# Tuning an antibody against the protease Prp

The starting design is an antibody Fv modelled against the ribosomal processing cysteine protease Prp from a Clostridiales bacterium. All structures and outcomes here are predictions, with no experiment behind them.

Target sequence: MITAVLYREGGNLTGCRLEGHSGWAESGRDIVCAAASILGCTCVNALESVCGVIPEITEYNEDKGVLAFELPETTEKENAEAQIVMKTLRQGLKDLAEAYPQNVTFSIKERRKQQ

Starting design: VH: QVQLPESGPRLVKPSETLSLTCSVSGERVTRLGVKWTWIRQHPGKGLEWIGNIDSKGSTNYSPSLKTRLTISIDTSKNQFYLRLNSATAADTAVYYCARAQTVFHPPRGLTRILDVWGQGTTVTVSS VL: DIVMTQSPLSLPVTPGEPASISCRSSQSLVDSNGNSYLDWYLQKPGQSPQLLIYLASIRASGVPDRFSGSGSGTYFTLKISRVEAEDVGVYYCMQNFQKPLTFGQGTKVEIK

Structure prediction before any mutation:
């Protein structure tokens, strides 16, 4: 089971946690885990390469199948671009969970600002 | 365009430490889904995988070199490094850095490929 | 370690003719999904290796379609349908199934 959580504060997406058993490290290549991995990793990479926004990676381990990240403080322009990338991730995770409801859970959690 | 130039001393004395730098340009070493890799080419033996490191510092080392080998990364300089202690003549080779990039192929899944290589630097271990 | 054995080690070719290189592994490279983790590299004279084929049969970006890979398990073939002068160099197979990653000895392809 892959657990995907997006965090939100006041209408802005602020972070993501993807966690799944064995699919990240398994040499057999679980296609659902591969799809979740690409969505998460591409989002982090695109935040930097496309938006110039470097997220804080709070956890990343391919063997344990975990990726967690948070957006840094941004300017208004940086945030507008970063939100497009984050909303794209949201759409991908929603689509994945709808296609594979036995293998993927997806939720959005409201979270207070971090200091 | 991603480039991976290698640098370091071309001559190393036996028992000393072989130290090389890979300077990454065109992308950040912090990129997820990448293993920053060292490979060497022996004149008579061919290509040998040495090991790799990811952006969080997690390493994999060739078992034959593990006891002498350290691979490290400096994200502020956008570089990664090879240190090989107690050098011998058997360590004479052309050393390459390479990017091991994760590739998703939908019908098959994920694999990792060595898609970008540096130009290589020759290191000679000799008295 | 998985031992990779190439044949032939030297392959003189005539431009316009086909060429074939084989690679054997000491263990199966196939996973439970049927994928074989076998890659092919070309090292042209004076250059670094460049990726040609991965997962036994998938051409890397920019690789001409005259290159094709086939095989599964322990026996693999790289074919060049019509050799061109720019195809000279040393061809290496590599297993990407388990660490340490290991290469074949190389096949030197040269124009005759």
């Amino acid at each position: 089971m892959i657990t995907a959580v997006l965090y939100r504060e006041g209408g802005n997406l602020t972070g993501c946690r993807l966690e799944g058993h064995s699919g990240w490290a398994e040499s057999g290549r679980d296609i659902v885990c591969a799809a979740a991995s690409i969505l998460g990793c591409t989002c982090v990479n695109a935040l930097e390469s496309v938006c110039g926004v470097i997220p804080e990676i709070t956890e990343y381990n391919e063997d344990k199948g975990v990726l967690a990240f948070e957006l840094p403080e941004t300017t208004e322009k940086e945030n507008a671009e970063a939100q497009i990338v984050m909303k794209t991730l949201r759409q991908g995770l929603k689509d994945l969970a709808e296609a594979y409801p036995q293998n993927v859970t997806f939720s959005i959690k409201e979270r207070r600002k971090q200091q | 365009q991603v480039q991976l130039p290698e640098s370091g001393p071309r001559l190393v004395k036996p028992s000393e430490t072989l130290s090389l730098t890979c300077s990454v340009s065109g992308e950040r070493v912090t990129r997820l889904g990448v293993k920053w890799t060292w490979i060497r080419q022996h004149p008579g033996k061919g290509l040998e995988w040495i090991g790799n490191i990811d952006s969080k510092g997690s390493t994999n080392y060739s078992p034959s070199l593990k006891t002498r080998l350290t691979i490290s990364i400096d994200t502020s300089k956008n570089q990664f490094y090879l240190r090989l202690n107690s050098a011998t003549a058997a360590d004479t080779a052309v050393y390459y850095c390479a990017r091991a990039q994760t590739v998703f192929h939908p019908p098959r899944g994920l694999t990792r490929i060595l898609d970008v290589w540096g130009q290589g630097t020759t290191v000679t271990v000799s008295s | 370690d998985i031992v990779m054995t190439q044949s032939p080690l030297s392959l003189p070719v005539t431009p316009g003719e086909p060429a074939s290189i084989s690679c054997r592994s000491s263990q199966s490279l196939v996973d439970s999904n049927g994928n074989s983790y076998l890659d092919w590299y070309l090292q042209k004279p004076g250059q670094s290796p460049q990726l040609l084929i991965y997962l036994a049969s998938i051409r890397a970006s920019g690789v001409p379609d005259r290159f094709s890979g086939s095989g599964s398990g322990t026996y693999f073939t790289l074919k060049i349908s019509r050799v061109e002068a720019e195809d000279v160099g040393v061809y290496y197979c590599m297993q990407n199934f388990q660490k340490p990653l290991t290469f074949g000895q190389g096949t030197k392809v040269e124009i005759k």

Numbering runs sequentially along each chain. Heavy-chain Leu32 sits among the target's Cys41, Val44, Tyr60 and Leu67, while heavy-chain Phe104 and Leu110 rest on target helix residues Ala34 and Ile38. Around these hydrophobic contacts, heavy-chain Arg28 forms a salt bridge with target Glu48, and heavy-chain Lys35 and Arg112 pair with target Glu62. The light chain meets the target loop around Arg29.

Mutant 1. Changing heavy-chain leucine 32 to phenylalanine, lysine 35 to glutamate and phenylalanine 104 to leucine decreases predicted affinity. No reliable pose emerges. The changes reshape both hydrophobic contacts and put a negative charge where lysine paired with target Glu62, so any of them could be responsible.

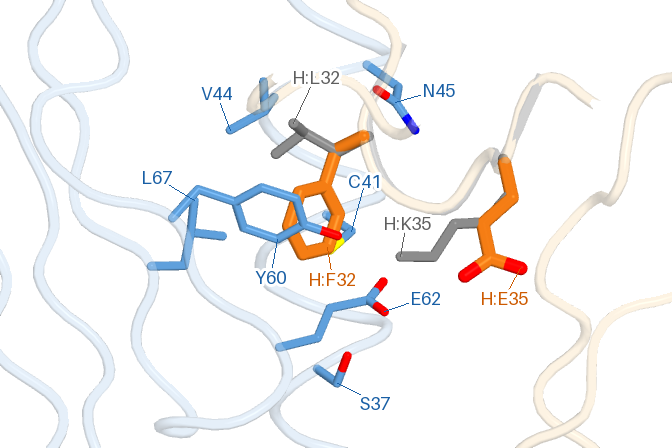
Heavy-chain leucine 32 to phenylalanine and lysine 35 to glutamate, laid onto the earlier pose, with old side chains gray, new ones orange and target residues, including Cys41, Tyr60 and Glu62, blue. Each close-up shows one of several predicted models, with close polar atoms joined by dashes; only those that persist from model to model count as bonds in the text.

Mutant 2. Light-chain aspartate 31 to isoleucine underperforms in silico. The aspartate only grazes target Ser27, Gly28 and Arg29, and the mutant cannot be placed with confidence. A branched, oily side chain may suit this polar loop poorly, though such faint contacts explain little.

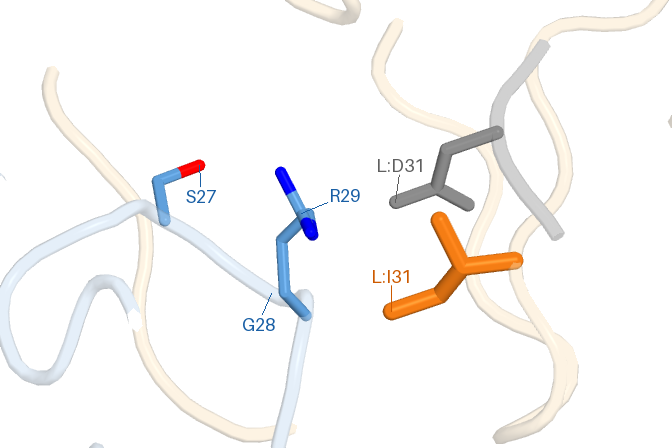
Light-chain aspartate 31 to isoleucine, with target Ser27, Gly28 and Arg29.

Mutant 3. Light-chain aspartate 31 to histidine leaves predicted affinity about the same. The histidine lies against target Arg29, light-chain Asn96 gains a backbone hydrogen bond to that arginine, and heavy-chain Leu110 reaches target Gly28. The extra contacts bring no clear benefit, and the change is not kept.

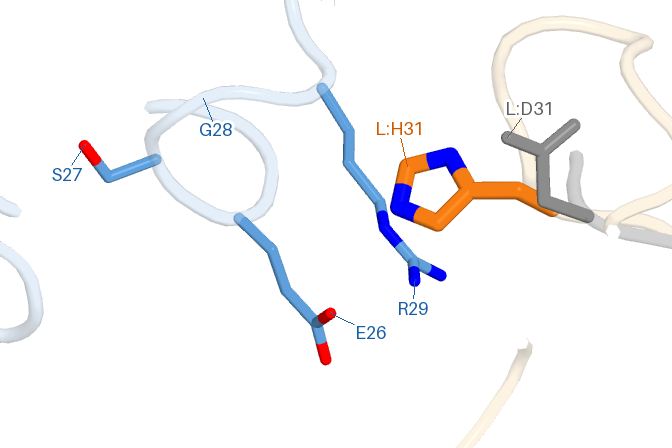
Light-chain aspartate 31 to histidine, with target Glu26 through Arg29.

Mutant 4. Heavy-chain arginine 31 to isoleucine, arginine 108 to leucine and leucine 110 to proline together lower predicted affinity. Previously, Arg31 leaned on target Asn45, Leu110 covered target Ala34 and Ile38, and Arg108 had no stable partner. The new pose is uncertain. Proline could distort the loop, but its effect is not isolated.

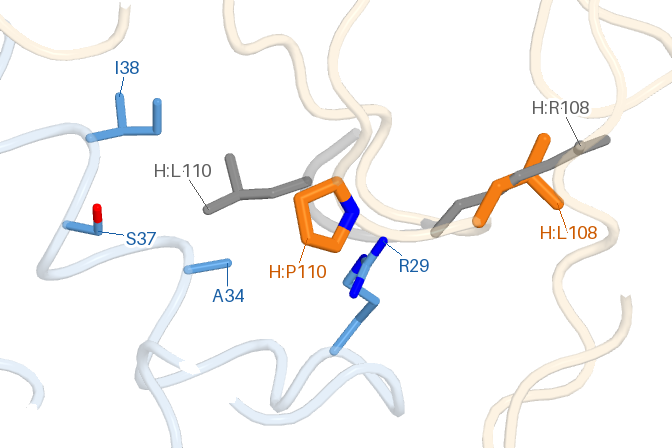
Heavy-chain leucine 110 to proline and arginine 108 to leucine, laid onto the earlier pose, with target Arg29, Ala34 and Ile38.

Mutant 5. Heavy-chain lysine 56 to methionine outperforms the starting design in silico. Lysine lay against target Tyr60, and methionine keeps that contact while adding target Ile57. A flexible, uncharged side chain probably suits this hydrophobic stretch of strand better. This becomes the best design so far.

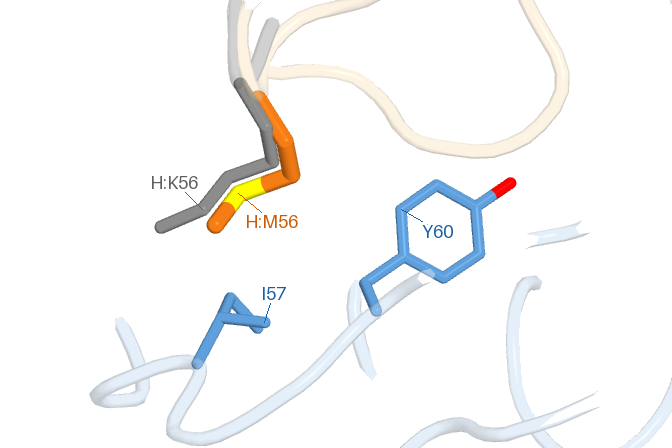
Heavy-chain lysine 56 to methionine, with target Ile57 and Tyr60.

Mutant 6. On changing heavy-chain leucine 32 to tyrosine, predicted affinity decreases sharply. Leucine nestled among target Cys41, Val44, Tyr60 and Leu67, with a backbone hydrogen bond to Asn45. Tyrosine yields no dependable pose, suggesting that its ring and hydroxyl fit this pocket poorly.

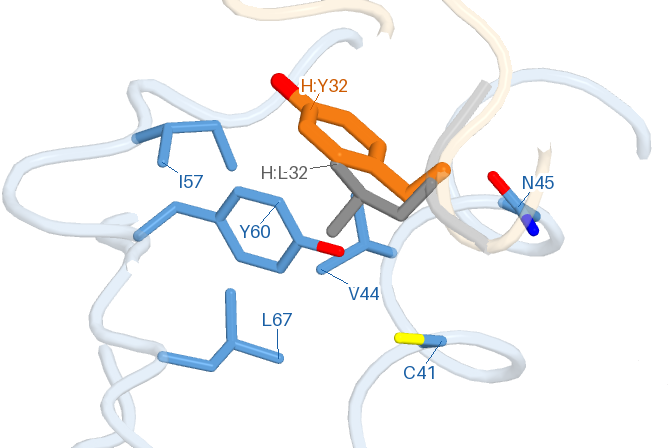
Heavy-chain leucine 32 to tyrosine, with target Cys41, Val44, Tyr60 and Leu67.

Mutant 7. Heavy-chain serine 58 to lysine increases predicted affinity. Serine made no lasting contact, whereas the longer, positive lysine forms a salt bridge with target Asp63, a likely source of the gain. Heavy-chain Gly33 also picks up a backbone hydrogen bond to target Tyr60. Lys58 joins Met56 in the best design so far.

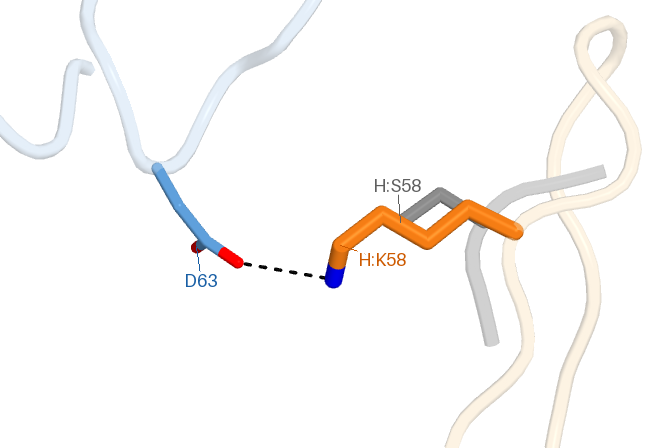
Heavy-chain serine 58 to lysine, with target Asp63.

Mutant 8. Heavy-chain phenylalanine 104 to leucine, now on its own, underperforms the best design so far in silico. The ring spanned target Ile31, Ala34, Ala35 and Ile38, but leucine reaches only Ile38. The lost coverage apparently outweighs a regained contact between heavy-chain Arg31 and target Asn45.

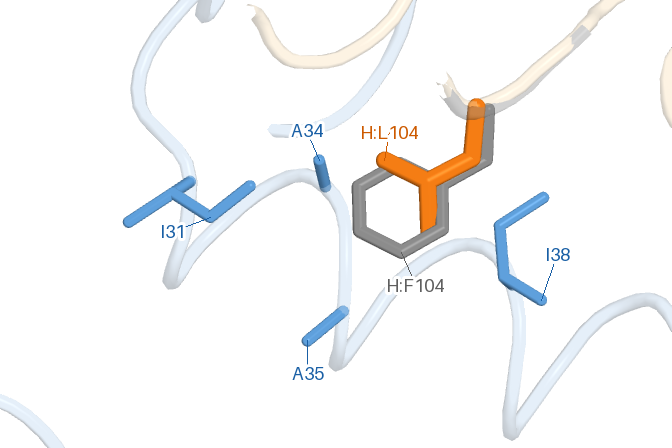
Heavy-chain phenylalanine 104 to leucine, with target Ile31, Ala34, Ala35 and Ile38.

Mutant 9. Heavy-chain histidine 105 to leucine and proline 107 to arginine, plus light-chain asparagine 96 to threonine, hardly move predicted affinity. Position 107 skims target Ile31 before and after, and the other changed positions hold no stable contact. Heavy-chain Phe104 loses its contact with target Ile31. The mutant is set aside.

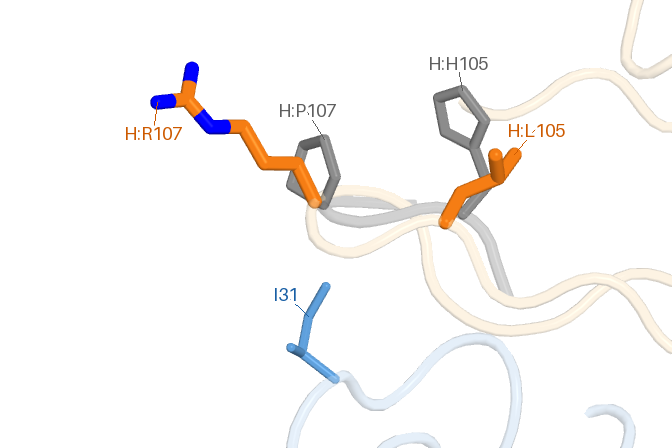
Heavy-chain proline 107 to arginine and histidine 105 to leucine, with target Ile31.

Mutant 10. Combining heavy-chain leucine 32 to serine, phenylalanine 104 to aspartate and proline 106 to leucine causes a large decrease in predicted affinity. No convincing pose remains. Pro106 only brushed target Ile31, so making both hydrophobic anchors polar is the likelier cause, though the effects cannot be separated.

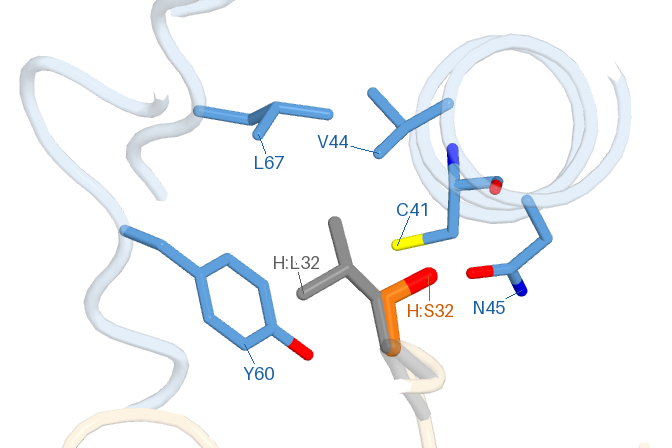
Heavy-chain leucine 32 to serine, laid onto the earlier pose, with target Cys41, Val44, Tyr60 and Leu67.

Mutant 11. Heavy-chain proline 107 to arginine alone roughly matches the best design so far in silico. Proline's glancing contact with target Ile31 disappears and the arginine finds no steady partner, while heavy-chain Arg31 returns to target Asn45. The design stays as it was.

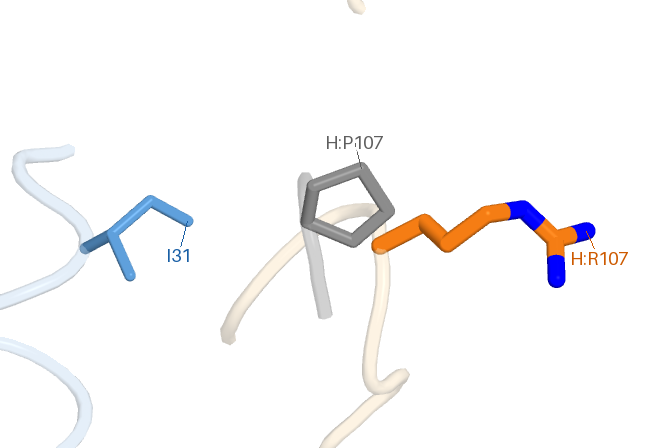
Heavy-chain proline 107 to arginine, with target Ile31.

Mutant 12. After changing heavy-chain threonine 30 to isoleucine, predicted affinity holds about level. A hydrogen bond to target Glu48 gives way to packing against Glu48 and Ile54. Heavy-chain Arg31 regains target Asn45, but heavy-chain Arg28 loses its salt bridge to target Glu48. Gains and losses seem to cancel, and threonine stays.

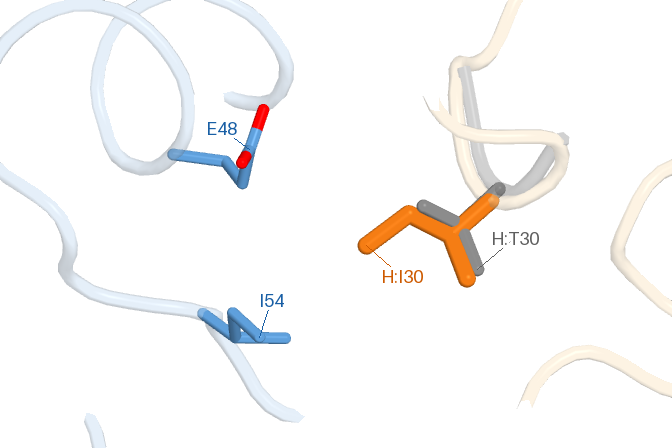
Heavy-chain threonine 30 to isoleucine, with target Glu48 and Ile54.

Mutant 13. Light-chain proline 100 to serine makes little difference to predicted affinity. Neither residue steadily engages the target. Elsewhere, light-chain Tyr37 meets target Ser27 and light-chain Lys99 forms a salt bridge with target Asp63, without evident benefit. The best design so far is unchanged.

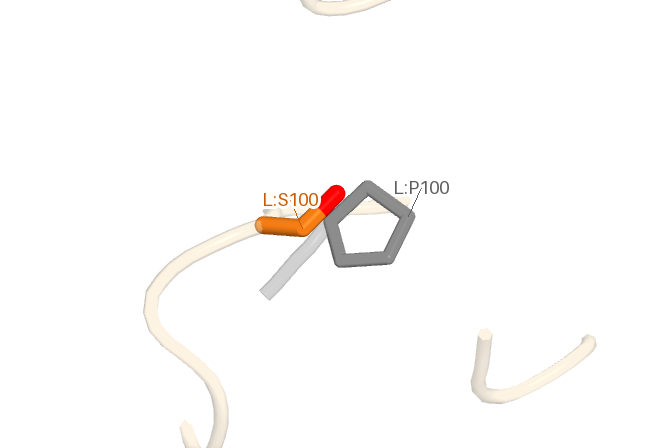
Light-chain proline 100 to serine, with no target residue near enough to draw.

Mutant 14. Heavy-chain histidine 105 to leucine and proline 107 to arginine, joined by light-chain proline 100 to serine, outperform the best design so far in silico. The changed residues gain no contacts themselves. Instead, heavy-chain Thr102 and Arg112 settle against target Trp24 and heavy-chain Leu110 reaches target Gly23, while heavy-chain Phe104 releases target Ile31. This suggests that the long heavy-chain loop shifts. Arg107 and Ser100 were each neutral alone and Leu105 is untested alone, so credit goes to the combination, which is carried forward.

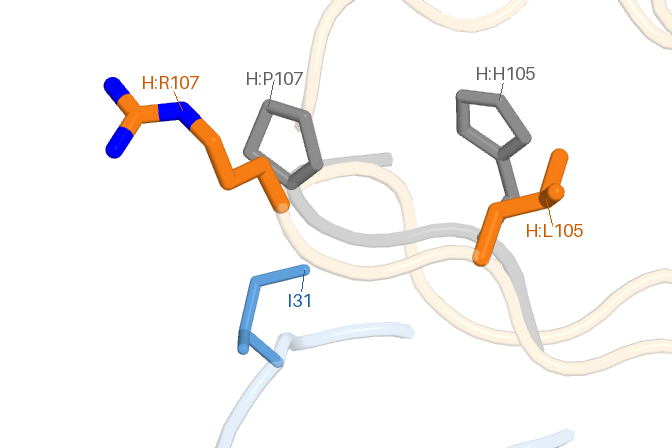
Heavy-chain histidine 105 to leucine and proline 107 to arginine, with target Ile31.

Mutant 15. Heavy-chain leucine 32 to asparagine underperforms by a wide margin in silico. Leucine's seat among target Cys41, Val44, Tyr60 and Leu67 gives way to an uncertain pose. Asparagine is similar in size but polar, which suggests that the pocket needs hydrophobic character as well as fit.

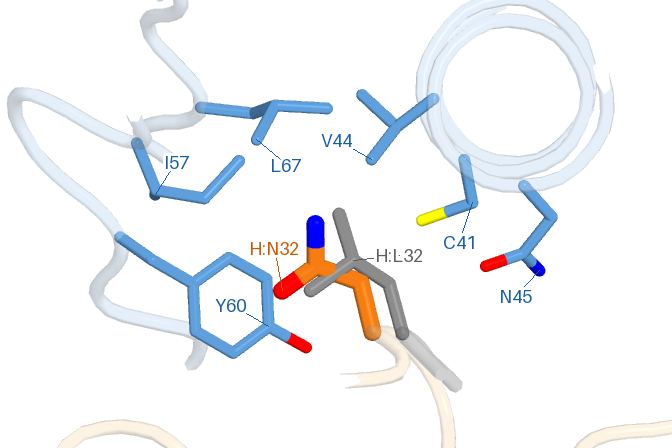
Heavy-chain leucine 32 to asparagine, with target Cys41, Val44, Tyr60 and Leu67.

Mutant 16. With heavy-chain leucine 110 to isoleucine, plus light-chain aspartate 31 to arginine and asparagine 33 to valine, predicted affinity decreases steeply. Position 110 keeps target Ala34 but loses Gly23 and Trp24, and heavy-chain Thr102 and Arg112 also leave that tryptophan. Light-chain position 31 stops grazing target Arg29, and the hydrogen bonds to that arginine from light-chain Asn33 and Tyr37 vanish. Val33 merely brushes target Ser27. A looser hold on this loop probably explains the drop, though no single change can be blamed.

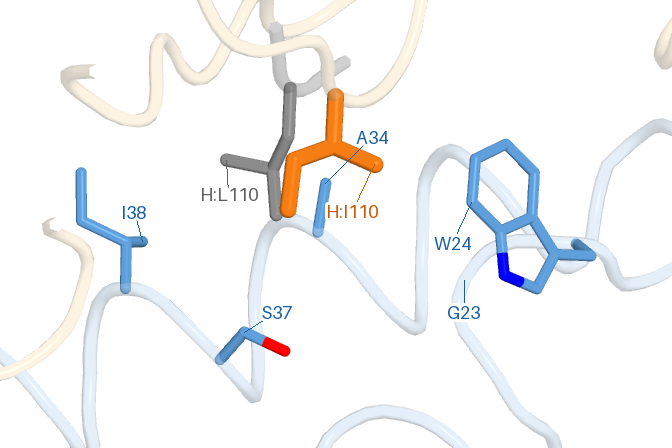
Heavy-chain leucine 110 to isoleucine, with target Gly23, Trp24, Ala34 and Ile38.

The best design overall is mutant 14, which carries heavy-chain Met56, Lys58, Leu105 and Arg107, and light-chain Ser100. It far outperforms the starting design in silico, although confidence in its predicted interface is only moderate.

Final design: VH: QVQLPESGPRLVKPSETLSLTCSVSGERVTRLGVKWTWIRQHPGKGLEWIGNIDSMGKTNYSPSLKTRLTISIDTSKNQFYLRLNSATAADTAVYYCARAQTVFLPRRGLTRILDVWGQGTTVTVSS VL: DIVMTQSPLSLPVTPGEPASISCRSSQSLVDSNGNSYLDWYLQKPGQSPQLLIYLASIRASGVPDRFSGSGSGTYFTLKISRVEAEDVGVYYCMQNFQKSLTFGQGTKVEIK

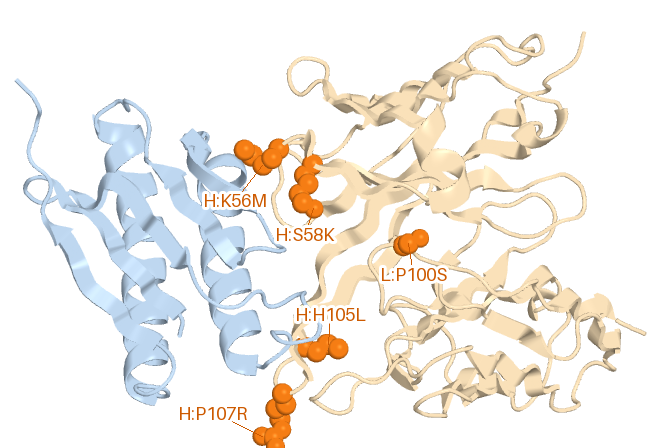
The final complex, with the target pale blue, the binder pale orange and side chains that differ from the start as orange spheres.

Against Prp, the predictions favor well-fitted hydrophobic anchors. Heavy-chain position 32 prefers leucine in the pocket lined by target Cys41, Val44, Tyr60 and Leu67. Heavy-chain position 104 does better with a broad phenylalanine ring across the target helix, and heavy-chain position 56 with methionine against target Ile57 and Tyr60.

Around those anchors, the favored design meets the target's acidic residues with positive charges: heavy-chain Arg28 at Glu48, heavy-chain Lys35 and Arg112 at Glu62, and heavy-chain Lys58 and light-chain Lys99 at Asp63. Of these, only Lys58 has its benefit isolated. The design also holds target Trp24 with heavy-chain Thr102, Leu110 and Arg112, and target Arg29 with hydrogen bonds from light-chain Asn33 and Tyr37.

The predictions argue against polar or bulky aromatic residues at heavy-chain position 32, shrinking heavy-chain Phe104 to leucine, placing isoleucine at light-chain position 31, and combinations that release the target loop from Gly23 to Arg29.